A tryptophan sits beside an aspartate in a long loop of our target, a transthyretin-like family protein from Caenorhabditis brenneri. That loop and its surroundings were the site for a nanobody, which a script mutated, building each variant on the best design so far, the incumbent. Every structure you'll hear about was computed, and every effect on binding came from a calculation rather than an experiment.

Here is the target: MSPLTCSLTIFLFLFAVNAQYTYFDVSGVLICPFNAPYREVRLMEIDSWPSKNEPVSDWVASTSLRPPHKFHVKGKQFDDPGSEFEMELWIRHNCTDRGNTMELHYDMGDFKIASSEDITYTKIYEIDIYNKGEED

And here is the starting nanobody: QVQLVESGGGLVQAGGSLRLSCAASGFTVSDRVMYWYRQAPGKEREWVAAIYSLTGETEYADSVKGRFTISRDNAKNTVYLQMNSLKPEDTAVYYCYVLRGTQYWGQGTQVTVSA

In silico complex, binder last:
């Protein structure tokens, strides 16, 4: 039996830094005049060049196959406090007159990075996607 | 090419259990959100469960929470749906689903729960 092993374990635990996560719980409706369009959404953190934008969630398909075209996506992100996350909701869809796939980047704005405790931002949006976005 | 093949359906008494399997090929199941849907006769296809790739988090429709568990075995590239405390209302064709540029559905597996 080694008291040193127990002491080292306790010492490491006492110096452990808890990560403070910023959580996003984002839901709403994608407005489209067509039935059953292809739709998937992803939360993205936007960075200035040369940094790359960073996914904060999976690409998530709609759980409803009929109107209303609901979506629900969750994610979390960590960074040092003292600044904000610039967030967008990225939407791939085929809600267009031509039936082509487009990717719409919806600006969610800026969100304070968690510092002393975890933060959860709950957001609900109604987003018109008809003929909107860039062709991929 | 992407393929999804469901198996494990059958006839079971109310209160019983079944485990469905969805063998995937043409992509890695841990890279995508994987879904189960079901369609009862004369009804619309409805979402049942999802397992997320980034977090491993699972979500369930209210009608199955606490009774069904979605899981995956990455070594076998397979997704499972463990169905416990089955009710006659769970009778449906169960479909595995993935969205990967386009929608991919399996052929479905029939689950029948007798009173």
């Amino acid at each position: 039996m080694s008291p040193l092993t127990c002491s080292l374990t306790i010492f490491l635990f006492l110096f452990a830094v808890n990560a403070q996560y910023t959580y996003f719980d984002v839901s709403g409706v994608l407005i489209c005049p067509f039935n059953a369009p292809y739709r998937e959404v992803r939360l993205m953190e936007i960075d200035s060049w040369p940094s790359k934008n960073e996914p904060v969630s999976d690409w998530v398909a709609s759980t409803s196959l009929r109107p209303p075209h609901k979506f629900h996506v969750k994610g979390k992100q960590f960074d040092d406090p003292g600044s904000e996350f610039e967030m967008e909701l990225w939407i791939r869809h085929n809600c267009t007159d031509r039936g082509n796939t487009m990717e719409l980047h919806y600006d969610m704005g800026d969100f304070k990075i968690a510092s002393s405790e975890d933060i959860t931002y709950t957001k609900i949006y109604e987003i018109d996607i008809y003929n909107k976005g860039e062709e991929d | 090419q992407v393929q999804l093949v469901e198996s494990g359906g059958g006839l079971v008494q109310a209160g019983g259990s079944l485990r469905l399997s969805c063998a995937a090929s043409g992509f890695t199941v841990s890279d995508r959100v994987m879904y189960w849907y079901r369609q009862a006769p004369g009804k619309e296809r409805e979402w049942v469960a999802a397992i997320y790739s980034l977090t491993g988090e699972t979500e369930y429709a209210d009608s199955v929470k606490g009774r069904f568990t979605i899981s995956r075995d990455n070594a076998k590239n397979t997704v499972y749906l463990q169905m416990n405390s089955l009710k006659p209302e769970d009778t449906a064709v169960y479909y595995c689903y993935v969205l990967r540029g386009t929608q991919y559905w399996g052929q479905g597996t029939q689950v029948t729960v007798s009173a």

Residues are numbered straight along each chain, with no antibody numbering scheme. Mutations always belong to the binder.

We began in CDR3. With L99->P and T102->A, the complex seemed more tightly bound in the model. The starting nanobody had no reliable placement on the target, but now P99 rested against the target's Y38, E40 and A61, while A102 just grazed Y38. Proline restricts the backbone, so it may have steadied the loop, though the two mutations can't be separated. This became the incumbent.

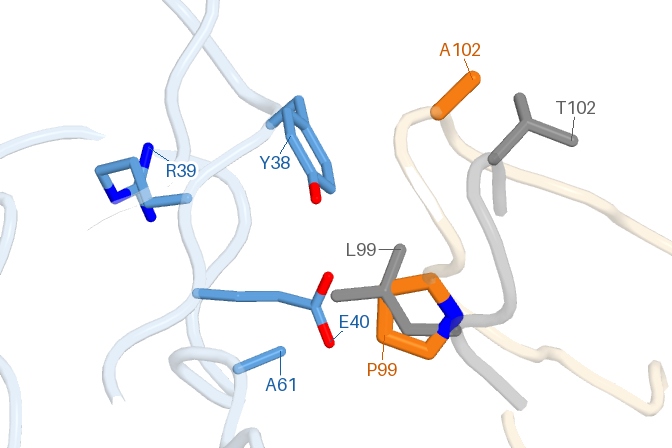
L99->P and T102->A near target Y38, E40 and A61, with old side chains gray, new ones orange and target residues blue. Only one of the repeated predictions is pictured each time, with dashes for its possible hydrogen bonds; only those that persist from model to model count as bonds in the text.

When we put L54->K and G101->V into the binder, predicted affinity fell sharply, and the model could no longer place it with confidence. In the incumbent, L54 of CDR2 lay against the target's S57 and D58, its backbone hydrogen-bonded to D58. The backbone of G101, in CDR3, bonded to target Y38 and T101. Glycine fits spaces and bends that branched valine cannot, which could explain the loss. We kept the incumbent.

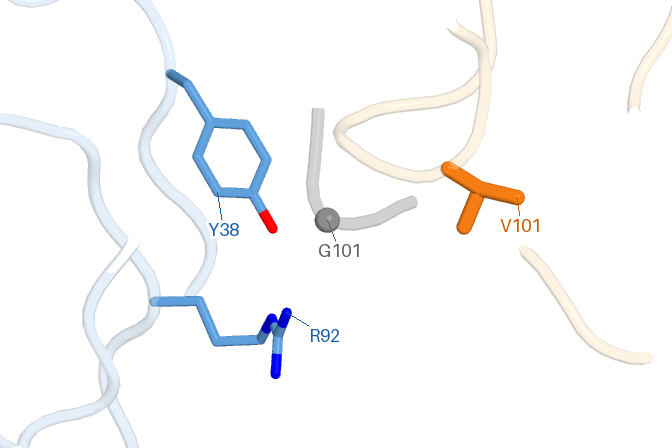
G101->V laid onto the earlier pose, beside target Y38 and R92.

For R32->Q with L54->I, the predicted outcome was a large loss of affinity. R32, in CDR1, had formed a salt bridge with the target's E40 and leaned on W59, and neutral glutamine cannot supply that charge. Isoleucine, meanwhile, moved a branch closer to the backbone that bonded to target D58. Either might have mattered, but no dependable pose survived to tell us, and both were dropped.

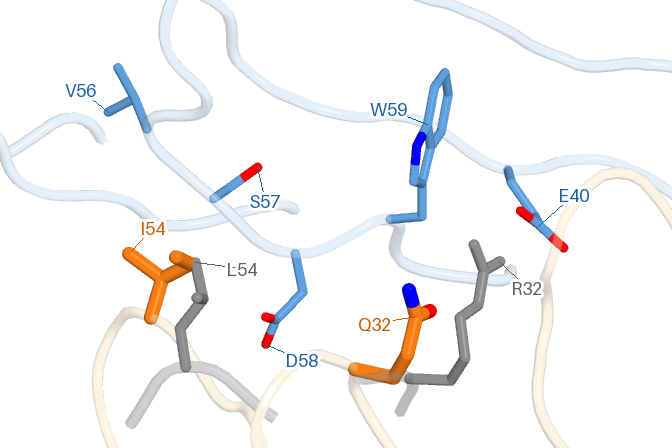
L54->I and R32->Q among target E40, S57, D58 and W59.

On the next prediction, Y52->L and S53->H would make binding much weaker. These CDR2 neighbors had both held the target's long loop, Y52 by contact with V60 and S53 through a backbone hydrogen bond to D58. Trading a flat ring for leucine while enlarging the residue next door may have upset that fit. The placement became uncertain, and the incumbent stayed.

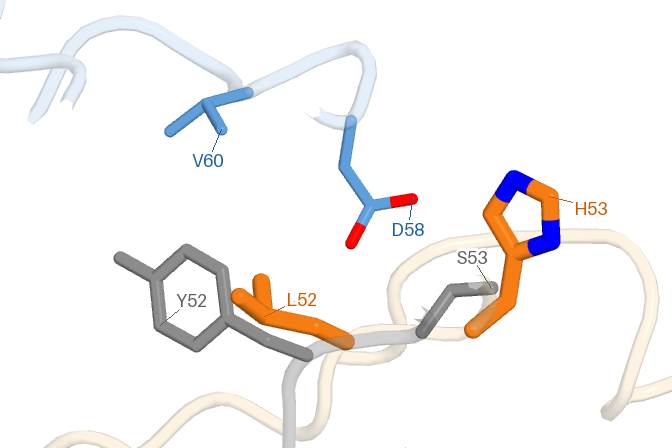
Y52->L and S53->H next to target D58 and V60.

Once V33->K was in the sequence, computed affinity was far lower. Here we had a single mutation, in CDR1, so the attribution was clean. V33 had sat against the target's D58, and you might expect a lysine to welcome an acidic neighbor. Instead the model lost track of the pose. My inference is that lysine was too long for the space, whatever its charge offered. It was discarded.

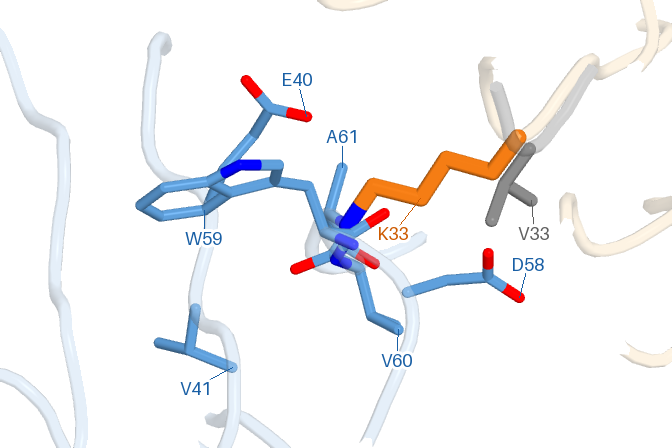
V33->K laid onto the earlier pose, with target E40, D58, W59 and A61.

With L54->V and P99->M, the modelled complex seemed more loosely bound. Valine shortened the side chain that had met target S57 and D58, and flexible methionine replaced the compact ring against Y38, E40 and A61. Losing proline's constraint was a plausible cause, but no trustworthy pose remained to check. The incumbent held.

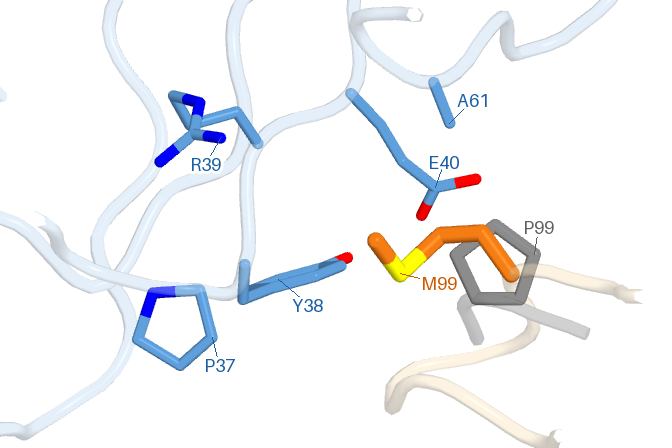
P99->M facing target Y38, E40 and A61.

When we introduced Y52->F and G101->F, predicted affinity dropped steeply, and the binder's position was again unresolved. The first mutation removed only a hydroxyl from the ring touching target V60. The second put a whole ring where the binder's backbone had come close enough to bond with target Y38 and T101. I'd suspect crowding there, although this pair couldn't prove it. Neither was kept.

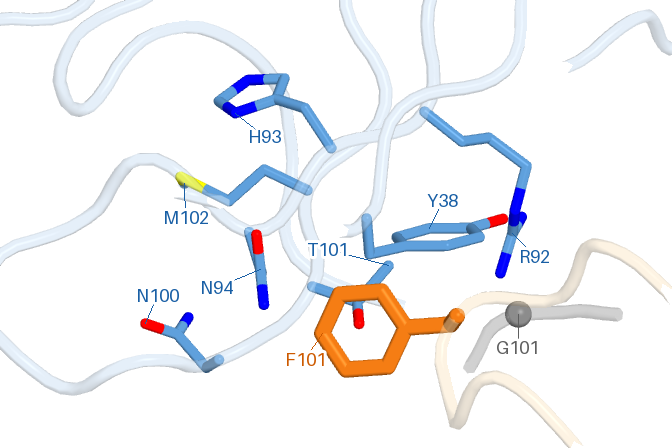
G101->F laid onto the earlier pose, near target Y38, R92 and T101.

For S53->N with L54->K, the prediction was a heavy loss of affinity. Both original residues had offered backbone hydrogen bonds to the target's D58. Such bonds can survive a side-chain swap in principle, but only if the loop keeps its shape, and perhaps this one didn't. Lysine again brought no evident benefit near the aspartate. No convincing pose emerged, and we stayed with the incumbent.

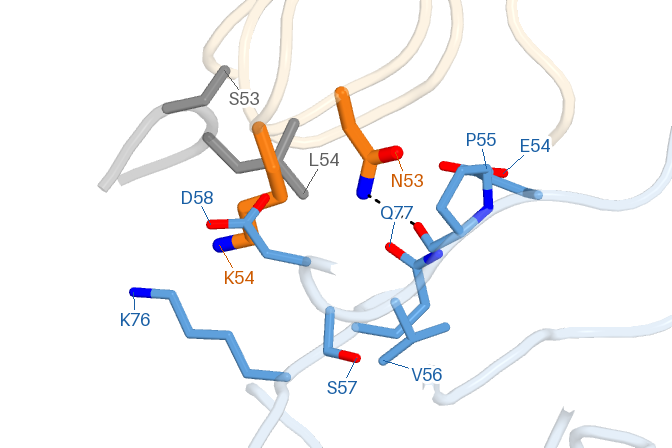
L54->K and S53->N alongside target P55, S57 and D58.

By the model's reckoning, S53->A and P99->L would make binding weaker. Alanine removed the hydroxyl from a residue whose backbone had bonded to target D58, and leucine restored the starting residue opposite Y38, E40 and A61. Like the start, this variant couldn't be placed reliably, which was consistent with a role for the proline. We set it aside.

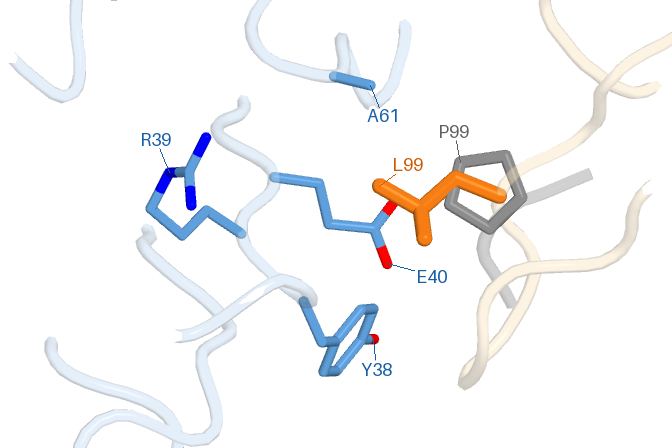
P99->L opposite target Y38, E40 and A61.

Once P99->N and G101->I were in, expected affinity was much lower, with no settled pose. Together they replaced the CDR3 ring that touched target Y38, E40 and A61 and the glycine that bonded to Y38 and T101. Proline and glycine have the most unusual backbone preferences of all, so removing both may well have reshaped the loop. The incumbent remained.

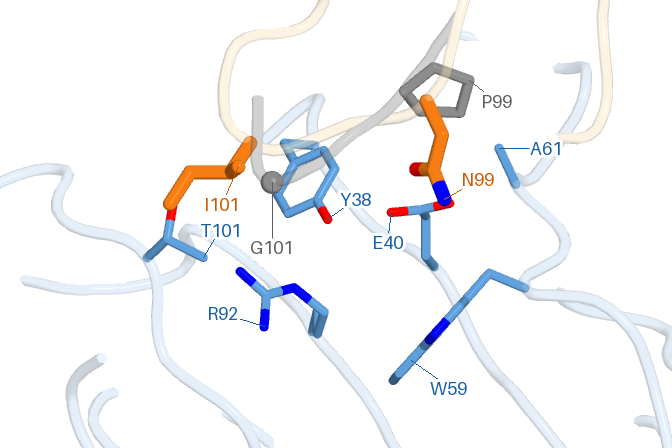
P99->N and G101->I laid onto the earlier pose, among target Y38, E40, A61 and T101.

With L54->Y and P99->L, the predicted complex seemed far more loosely bound. Tyrosine brought a broad ring to the spot beside target S57 and D58, while CDR3 again gave up the proline against Y38, E40 and A61. The pose became indeterminate and the pair was rejected, but with the proline gone, we learned little about tyrosine itself.

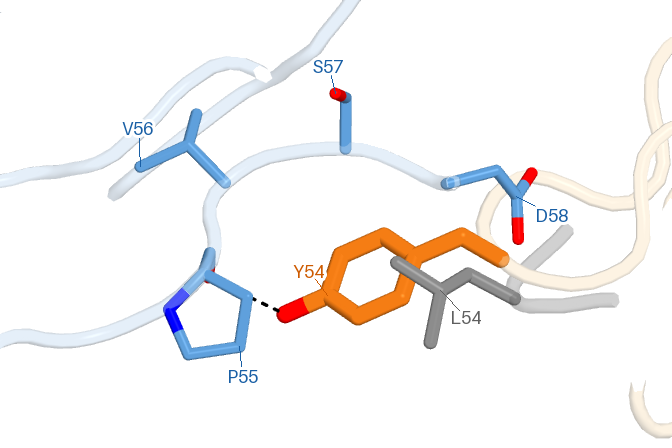
L54->Y beside target P55, S57 and D58.

When we put in L54->T and P99->L, computed affinity fell a long way. Threonine offered a small, polar side chain in place of the leucine against target S57 and D58, and again the model found no secure placement. Very different residues at binder position 54 had now lost alongside leucine at 99, making the missing proline a common suspect. The incumbent stood.

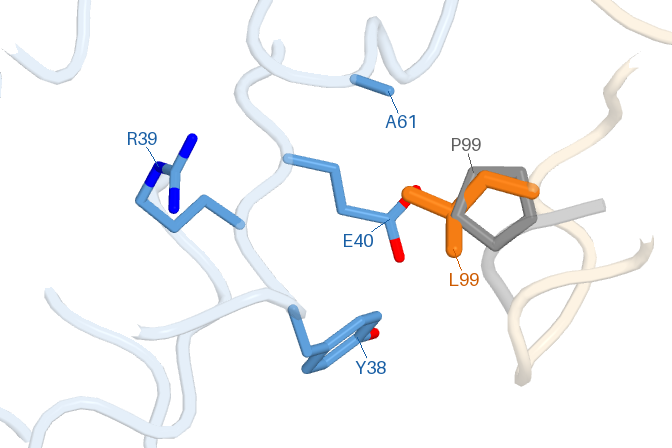
P99->L with target Y38, R39, E40 and A61.

For Q103->H alone, the predicted outcome was a gain of affinity. In CDR3, the glutamine had simply rested on the target's P37 and Y38. Histidine kept contact with Y38 and added hydrogen bonds to the backbone of A36, P37 and Y38. Its rigid ring probably presented its nitrogens well to that exposed main chain. Elsewhere, the binder's own Y37, in the framework, switched its hydrogen bond from the backbone of target T63 to that of S62. This was our new incumbent.

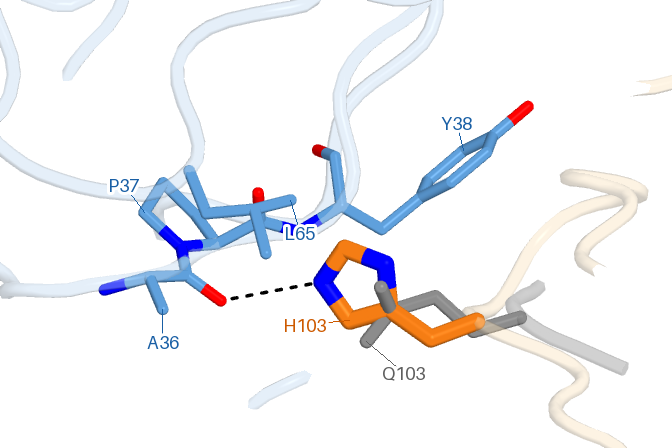
Q103->H beside target A36, P37, Y38 and L65.

On the prediction that followed, V33->S and S53->E would make binding stronger. Where valine had touched target D58, serine now hydrogen-bonded to the backbone of W59. A small polar residue apparently fitted where long lysine had not. E53 kept the backbone bond to D58 and gained a salt bridge with target R42, though its charge lay uncomfortably near D58.

The contacts around them shifted too. The binder's T55 bonded to D58 through both backbone and side chain, L54 traded target S57 for P55, and R32 lost its salt bridge to E40, so that bridge was evidently dispensable here. Neither mutation could take sole credit, and both went into the incumbent.

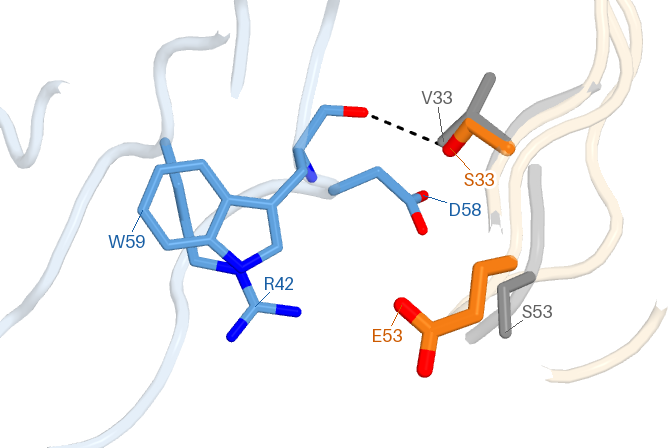
S53->E and V33->S with target R42, D58 and W59, the old binder laid onto the new pose.

Once T55->Y was in CDR2, modelled affinity was lower. Threonine had nestled against the target's D58, hydrogen-bonding through its hydroxyl and its backbone. Tyrosine made only glancing contact. It has a hydroxyl too, but at the far end of a ring, presumably beyond where the aspartate could use it. We kept the threonine.

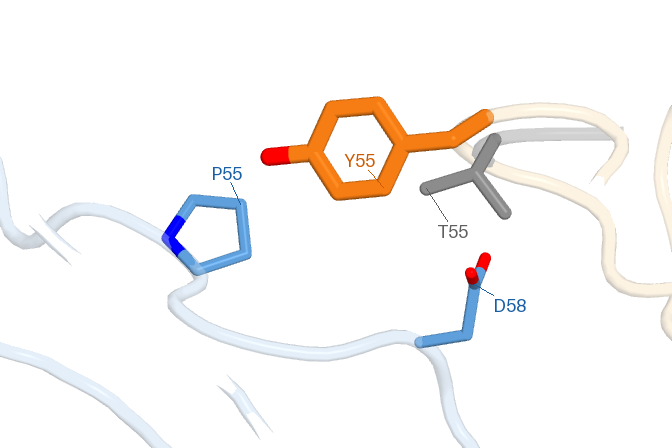
T55->Y near target P55 and D58.

With L54->Y and H103->N, the complex seemed more tightly bound in the prediction. Y54 did what leucine had done, lying against target P55 and D58 with a backbone bond to D58. N103 kept the hydrogen bond to the backbone of target A36 and the contact with Y38, but gave up histidine's other bonds and its contact with P37. The binder's E53 also lost its backbone bond to D58. So the contacts didn't explain the gain, and neither mutation was isolated. Still, the tyrosine that had lost alongside P99->L was clearly acceptable in this setting. Both were carried forward.

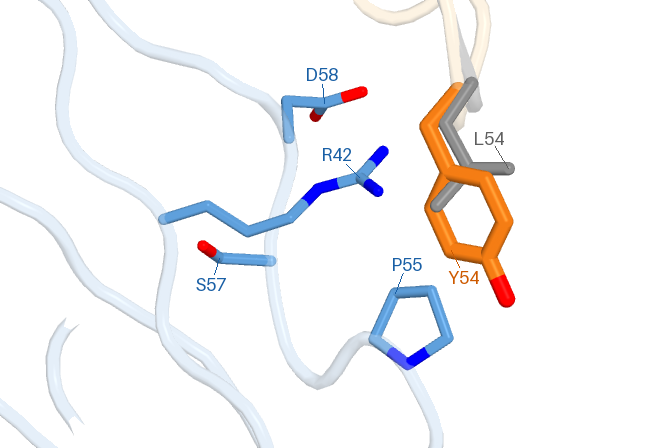
L54->Y with target R42, P55, S57 and D58.

That variant was the best overall, with a confidently modelled interface and far stronger predicted binding than the start. It carried V33->S, S53->E, L54->Y, L99->P, T102->A and Q103->N.

Here is its sequence: QVQLVESGGGLVQAGGSLRLSCAASGFTVSDRSMYWYRQAPGKEREWVAAIYEYTGETEYADSVKGRFTISRDNAKNTVYLQMNSLKPEDTAVYYCYVPRGANYWGQGTQVTVSA

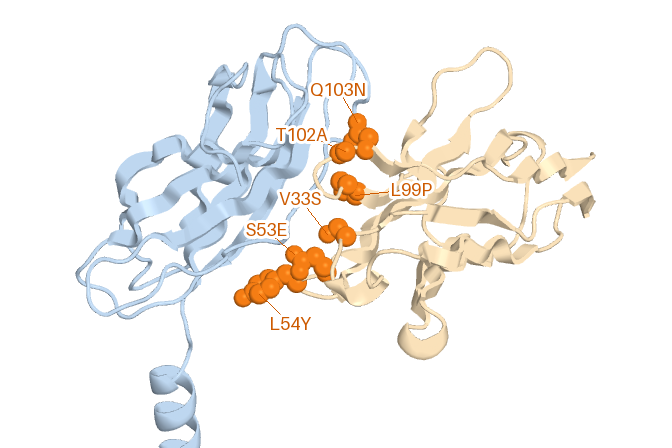
The whole final complex, target pale blue and binder pale orange, with side chains that differ from the start as orange spheres.

So what does this target want? The predictions favor a binder that surrounds its D58 with CDR2: aromatic residues at 52 and 54, a short hydroxyl side chain at 55, and an acid at 53 reaching target R42. They also favor polar groups that meet the target's backbone, with a small serine at binder position 33 for W59, tyrosines at 35 and 37 for A61 and S62, and histidine or asparagine at 103 for A36.

In CDR3, they favor proline at 99 against target Y38, E40 and A61, and glycine at 101, although those positions were only ever changed in pairs of mutations. The framework, never mutated, completed the modelled interface: the binder's Y37, R45 and W105 gathered around target L65, W47 met T63, and E44 paired with R66.

Two like-charge pairings remained, binder R32 near target R92 and binder E53 near target D58, and relieving them in this design went untested. What the predictions most clearly advise against is lysine at 33 and tyrosine at 55, and, less directly, giving up the proline at 99 or putting bulk at 101.